Editing a nanobody against a HicB-like antitoxin

The target is a bacterial protein containing a HicB-like antitoxin domain.

Target sequence: MNEPHYHINLFWSGEDQCWIADVPDLKPCSAHGDTRSEAIANINDAIQGWLETASERGMPIPEPRYRPAIYA

Starting nanobody, numbered sequentially rather than by an antibody scheme: EVQLVESGGGVVQPGGSLRLSCAASGFPFRLYGMYWYRQAAGIERELIASIGLLGDAFYVDSVKGRFTISRDNSENTMYLQMNSLRAEDTGLYYCASAKVSYAFPPPGEFDYWGQGTLVTVSS

The two are predicted to dock like this:
Amino acid sequence: MNEPHYHINLFWSGEDQCWIADVPDLKPCSAHGDTRSEAIANINDAIQGWLETASERGMPIPEPRYRPAIYA
Amino acid sequence: EVQLVESGGGVVQPGGSLRLSCAASGFPFRLYGMYWYRQAAGIERELIASIGLLGDAFYVDSVKGRFTISRDNSENTMYLQMNSLRAEDTGLYYCASAKVSYAFPPPGEFDYWGQGTLVTVSS
């Protein structure tokens, strides 16, 4: 019932000229977009797809263990 | 025009190795998740491995430890190194790509598919 609170890294890629979103606790789980908002919408879809497929296959749902460096 | 072209398939003895390639063009390869599927005769395509934008990989249990997926963004090419091949690995191997990258997307979410390369493992 409770959805895990996964960390999302969101950063600009100068080489690709877009925003990249990545979920370190779900491997792989990434998306991109021309704006921050688009990248976040796409990564939210990817998280849901990851969790739905894992549930259908009976696989364990990873716990959110990632800690951003600013809390170190 | 978007293309995914698999190559490297062939006939090999059990215990042998093959390396498959998937050459991509016409889309921003490094921004897409990439996937290997295989299809044995009479069954649906099954995902065997995936690799994300950042190089993180997922494998199904039947190939884990034997197969290695990798990508070279400078060459727009994905690879599958297949070691310790078994007869049950026989099938048509497809590459696929998706804009939203996660380990095992539903079949209808792939943007592009290749035509496949045949791998036959026989004595």

All structures and binding outcomes here are computed predictions, and none comes from an assay.

Predicted affinity following L31->W/S50->Y/S101->L/Y102->K turns out far lower than for the starting design, which remains the current lead. The variant cannot be placed reliably, so only the old contacts offer clues. Binder L31 lies against target D16, C18 and H32, binder S101 pairs its backbone with target S30, and binder S50 just grazes target P28. Binder Y102 covers target C29, A46, G49 and W50. Lysine probably suits that largely nonpolar patch poorly, but added bulk at the other sites could also be responsible.

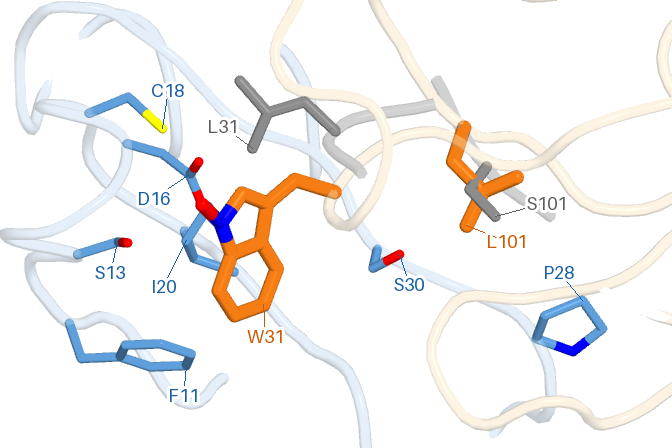
L31->W and S101->L near target D16, C18, I20, P28 and S30, with old side chains gray, new ones orange and target residues blue. In every panel, a dashed line is a polar contact in that particular model; a bond that most other predictions lack is treated as absent in the text.

P28->T/V100->L/P106->R/G108->D is a predicted improvement on the current lead and replaces it. In CDR3, P106 only brushed target T53, whereas R106 forms a salt bridge with E56 on the target helix. Binder position 100 trades its contact with target A46 for one with N42. Binder positions 28 and 108 have no stable contact before or after. The new charge pair is a plausible explanation, though no edit is isolated.

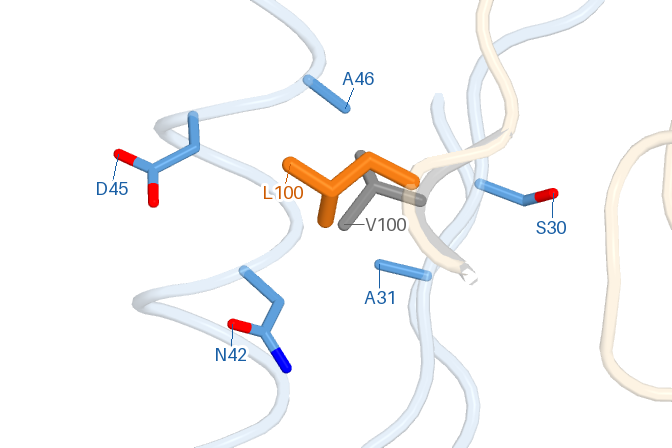
V100->L beside target N42, D45 and A46.

With L100->I, computed affinity stays at about the level of the current lead, so leucine is kept. Isoleucine preserves the contact with target N42 and adds D45 and A46. Touching more residues brings no clear benefit here, and either aliphatic shape seems acceptable.

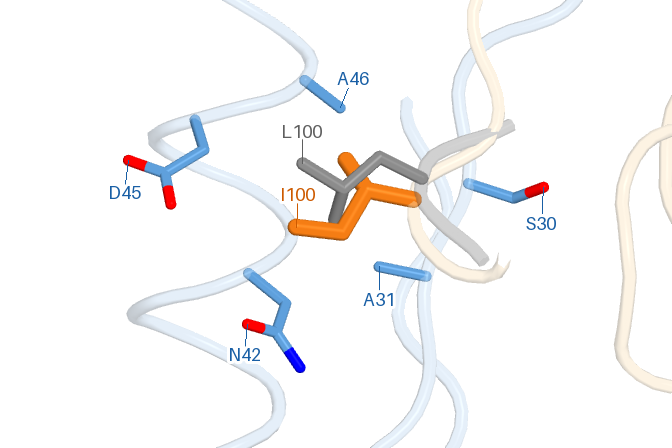
L100->I with target S30, A31, N42, D45 and A46.

Per the model, binding after L31->V/L54->F/L100->F/Y102->F moves downward from the current lead, and the edits are dropped. Binder V31 no longer reaches target C18, while binder F102 sits against target D45 and A46, giving up C29, G49 and W50. Binder A103 also loses its backbone hydrogen bond to target P28. Binder F100 still meets target N42, and there are gains, including binder F54 against target F11. A less well seated CDR3 may outweigh those gains.

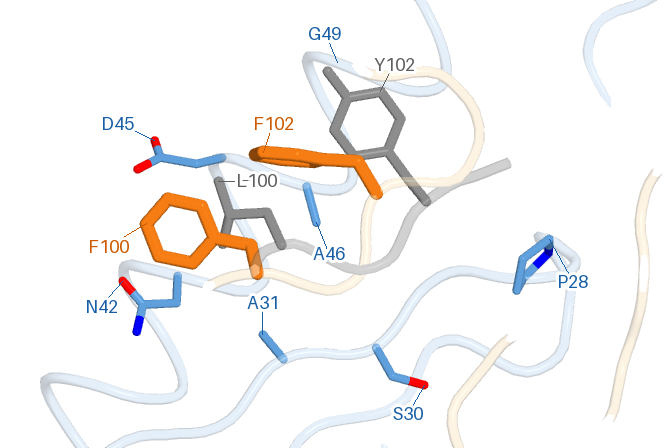
Y102->F and L100->F near target N42, D45, A46 and G49.

In the S101->G variant, predicted recognition of the target is essentially intact, and the current lead keeps serine. Glycine retains the backbone hydrogen bond to target S30 but loses the one to C29, while binder L53 and L100 pick up contacts nearby. Main-chain pairing needs no side chain, which may be why the serine is dispensable.

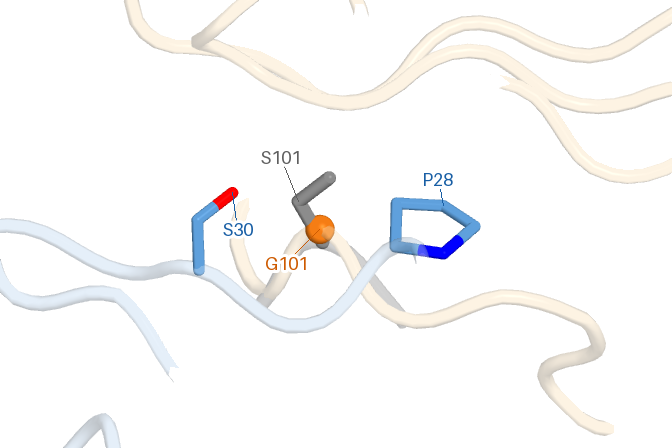
S101->G beside target P28 and S30.

Modelled affinity following D56->F/F58->M/A103->I/R106->A turns out far lower, leaving the current lead in place. No dependable bound structure emerges. Alanine cannot make the salt bridge from binder R106 to target E56. The other edits alter binder D56 beside target P28, binder F58 against target M59, and binder A103, whose methyl group meets target W50. Lost charge pairing and crowding are both possible causes.

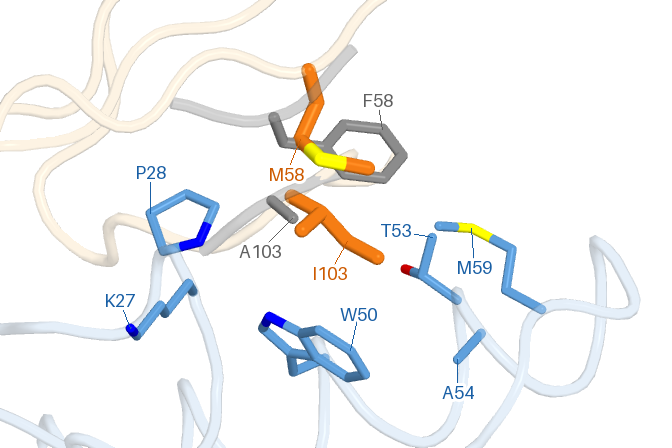
A103->I and F58->M near target P28, W50, T53 and M59.

D56->T amounts to no real predicted change from the current lead and is not adopted. Threonine removes a negative charge close to target D22 and touches K27 as well as P28, while binder L54 gains target F11. Relieving like charges sounds useful, but this repulsion apparently costs little.

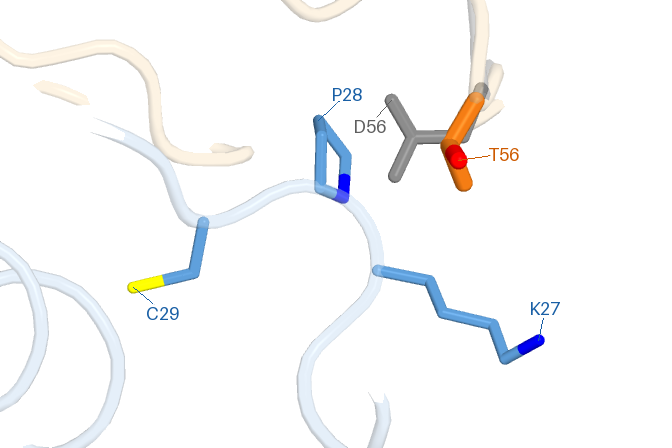
D56->T with target K27, P28 and C29.

With L53->Y/A57->T/F110->V, predicted affinity improves, and this variant becomes the current lead. Binder L53 rested on target S30, whereas tyrosine lies against target I20 and hydrogen bonds to D16. Binder T57 only skims the target, and position 110 has no lasting contact. The backbone hydrogen bonds from binder L31 to target H32 and binder F104 to target T53 disappear. A ring with a polar tip plausibly suits the mixed surface by binder position 53, although the three edits cannot be separated.

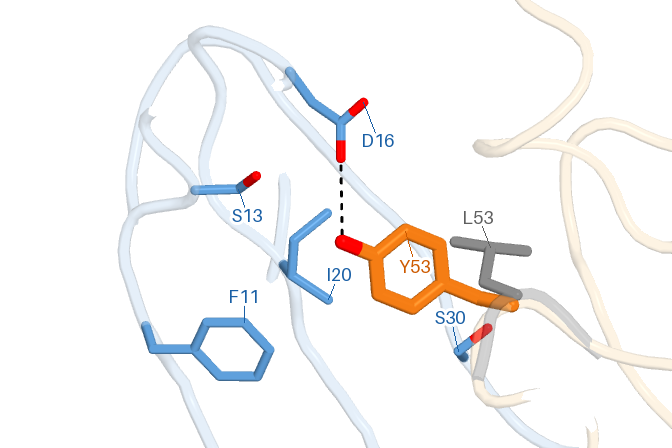
L53->Y among target F11, S13, D16, I20 and S30.

Per the model, binding after L31->G/S50->N/F58->Y falls far below the current lead, which stands. The variant has no trustworthy placement. Glycine removes the side chain that met target D16, C18 and H32 and makes CDR1 more flexible, a likely cost. The edits at binder 50, near target P28, and binder 58, against target M59, may contribute too.

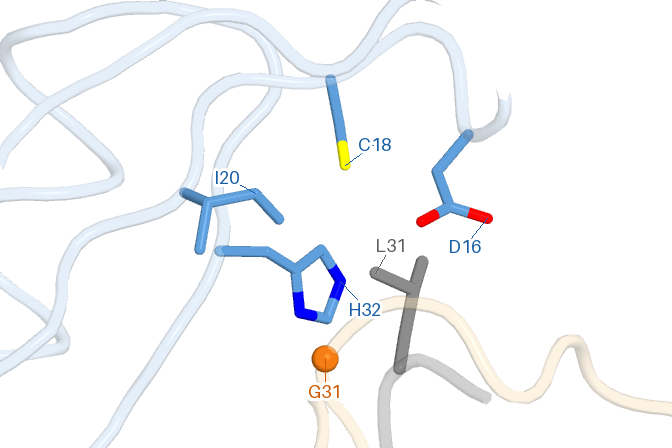
L31->G beside target D16, C18, I20 and H32.

In the Y53->I/F58->Q/Y102->E/F104->M variant, predicted recognition is far poorer, and nothing carries forward. Binder I53 returns to target S30, abandoning D16 and I20, and binder Q58 hardly reaches target M59. Of the tyrosine's contacts, binder E102 keeps only target G49. Binder M104 loses target W50 and A54 while gaining R57. Stripping out aromatic rings and putting a charge on a nonpolar patch probably weakens the interface in several places.

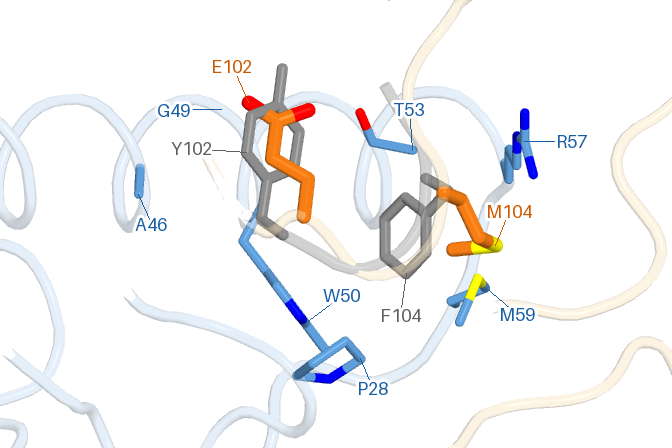
F104->M and Y102->E near target G49, W50, T53, R57 and M59.

Computed affinity following P105->M turns out far higher, making this the current lead. The contacts do not explain the gain, since neither residue at 105 steadily touches the target. Binder R106 gains target T53, while binder Y102, A103 and F104 lose target C29, P28 and W50, respectively. Proline restricts the backbone, so replacing it may let CDR3 settle more comfortably, but that is only an inference.

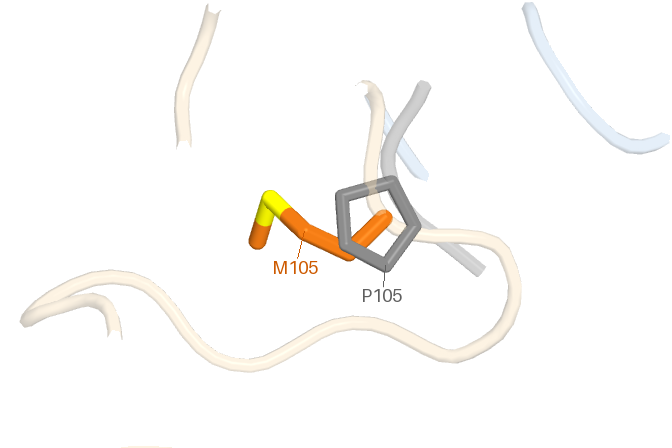
P105->M, with no target residue close enough to be drawn.

A98->G/Y102->V/A103->P is a large predicted regression from the current lead and is discarded. Binder V102 retains target A46 but not G49 or W50. Binder P103 still meets target W50, but proline has no amide hydrogen, and the backbone hydrogen bond to target P28 is gone. Binder R106 also loses target E52 and T53, while position 98 stays out of contact. New interactions, including a salt bridge from binder D56 to target K27, evidently do not compensate.

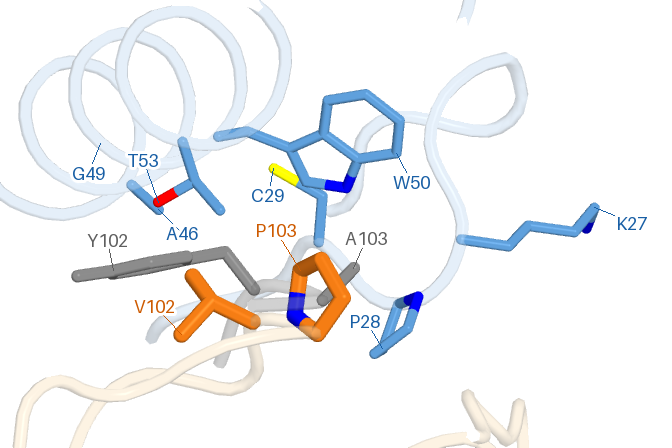
Y102->V and A103->P near target P28, A46, G49 and W50.

With L31->T/G52->L/Y102->Q/A103->Y, expected affinity is greatly diminished, so the current lead stays. The bound arrangement is too uncertain to read. The edits make binder 31 more polar, remove the ring over target A46, G49 and W50, and enlarge two small binder residues next to target P28. Any of these could disrupt the fit.

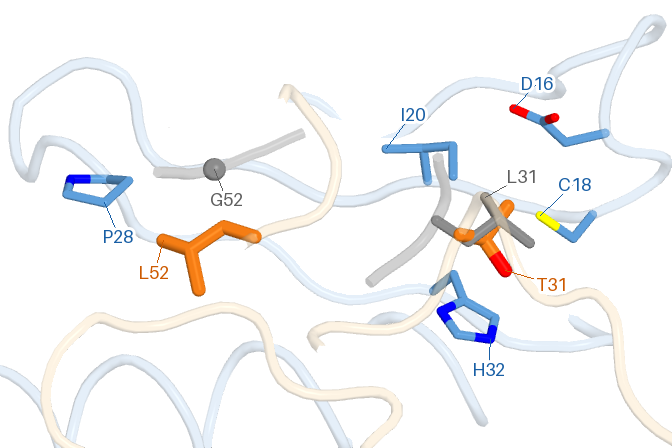
L31->T and G52->L with target D16, C18, I20, P28 and H32.

Per the model, binding after Y102->S moves sharply downward, and the current lead keeps tyrosine. The ring covered target A46, G49 and W50, whereas serine makes only glancing contact with target P28, C29 and W50. Neighbouring CDR3 contacts shift as well. This single edit shows that a hydroxyl alone cannot stand in for tyrosine. Target G49 has no side chain, which probably leaves a shallow spot on the helix that a broad ring can fill.

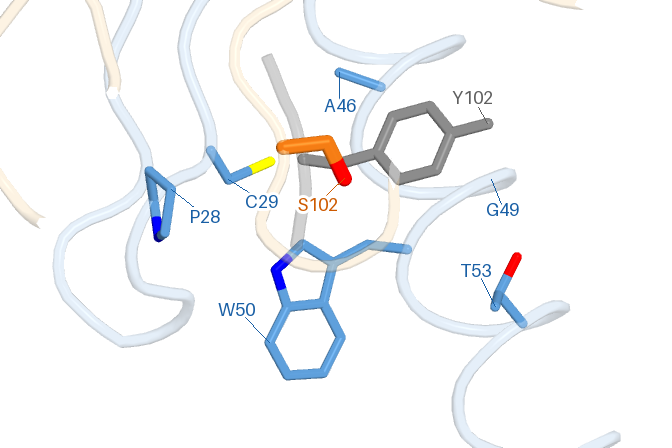
Y102->S near target P28, C29, A46, G49 and W50.

In the Y53->F/S101->A/R106->S variant, modelled recognition is poorer, and the current lead is retained. Binder R106 had salt bridges to target E52 and E56 and leaned on T53, and serine keeps none of these. Binder F53 shifts from target I20 to S30 and A31, while binder A101 preserves the interactions with target S30. That points to 106 or 53 as the likelier source of the loss, without distinguishing them.

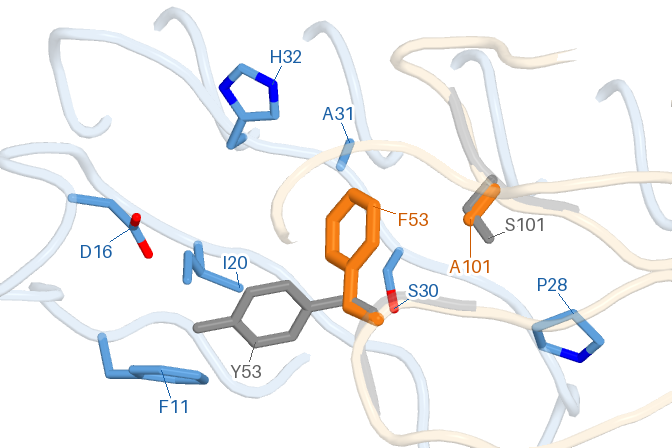
Y53->F and S101->A near target D16, I20, S30 and A31.

Predicted affinity following A103->Y turns out far lower, so alanine remains in the current lead. Tyrosine keeps target W50 and spreads onto P28, A54 and M59, but the backbone hydrogen bond to target P28 is lost. The bulky ring probably pushes the loop out of position, a cost that extra side-chain contact does not repay.

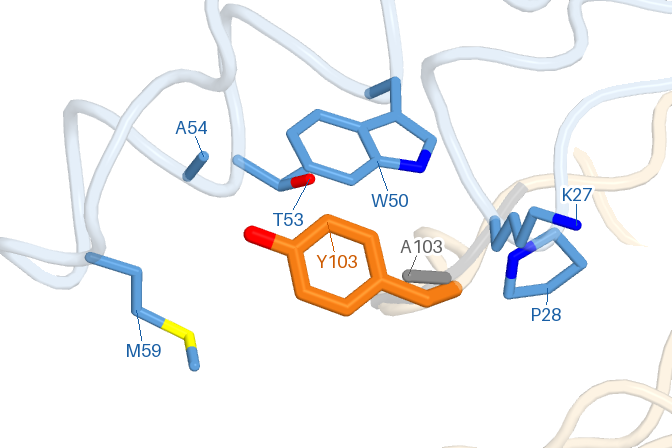
A103->Y among target P28, W50, A54 and M59.

L54->V gives essentially no computed change from the current lead, which keeps leucine. The shorter valine all but loses contact with target D22. A nonpolar side chain against an aspartate probably contributes little to begin with.

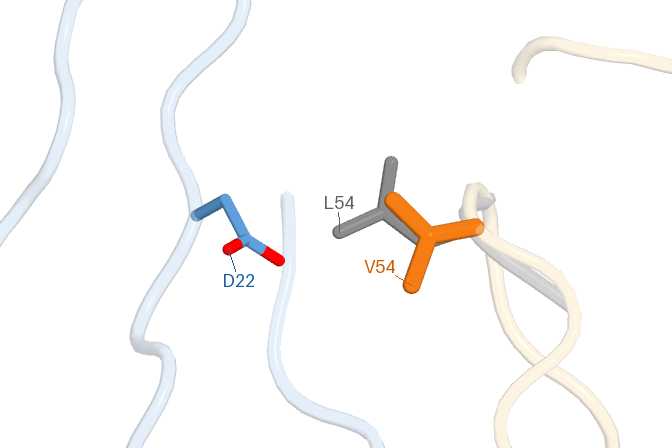
L54->V beside target D22.

With D56->E/L100->S/Y102->G/A103->I, predicted affinity is greatly diminished versus the current lead, and the variant is set aside. Binder E56 gains a salt bridge to target K27 but remains near D22. Binder S100 leaves target N42 and D45 for A31, and binder G102 scarcely reaches the target. Binder I103 adds target T53 and M59 but loses the backbone bond to P28. The changes at 102 and 103 resemble the damaging single edits there, making them likely contributors.

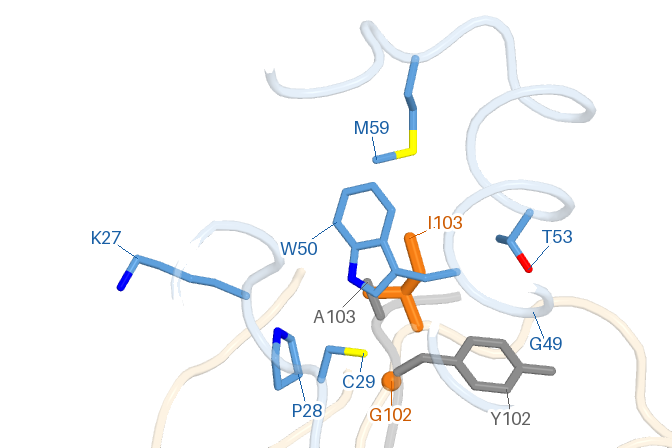
A103->I and Y102->G near target P28, G49, W50, T53 and M59.

The best design overall carries P28->T/L53->Y/A57->T/V100->L/P105->M/P106->R/G108->D/F110->V. It is predicted to bind far better than the start, with a confidently modelled interface.

Final sequence: EVQLVESGGGVVQPGGSLRLSCAASGFTFRLYGMYWYRQAAGIERELIASIGYLGDTFYVDSVKGRFTISRDNSENTMYLQMNSLRAEDTGLYYCASAKLSYAFMRPDEVDYWGQGTLVTVSS

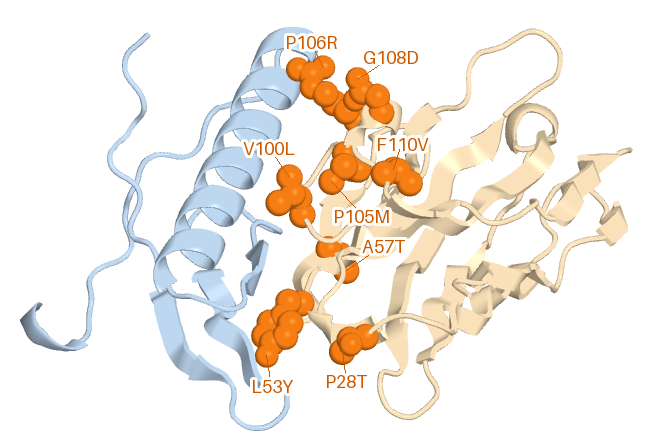
The whole final complex, with the target pale blue, the binder pale orange and side chains that differ from the start as orange spheres.

Against this target, the predictions favor a CDR3 that pairs its backbone with the target while laying an aromatic ring on the helix. Binder 101 and 103 hydrogen bond to target S30 and P28. Small residues suit both positions: serine or glycine at 101, and alanine at 103. Binder 102 favors tyrosine over target A46, G49 and W50, and every variant replacing it fares worse. Methionine is strongly preferred to proline at binder 105, despite making no steady contact.

With less certainty, because the evidence comes from combined edits, the predictions favor arginine at binder 106 facing target E52 and E56, tyrosine at binder 53 against target I20, and leucine at binder 31 against target D16, C18 and H32. The same caution applies to keeping phenylalanine at binder 58 and 104. Binder R30 forms salt bridges with target E15 and D16 but is never varied. There is room for leucine or isoleucine at binder 100, leucine or valine at 54, and aspartate or threonine at 56. The predictions argue most clearly against a small or charged residue at 102, and against bulk or proline at 103 that sacrifices the backbone hydrogen bond.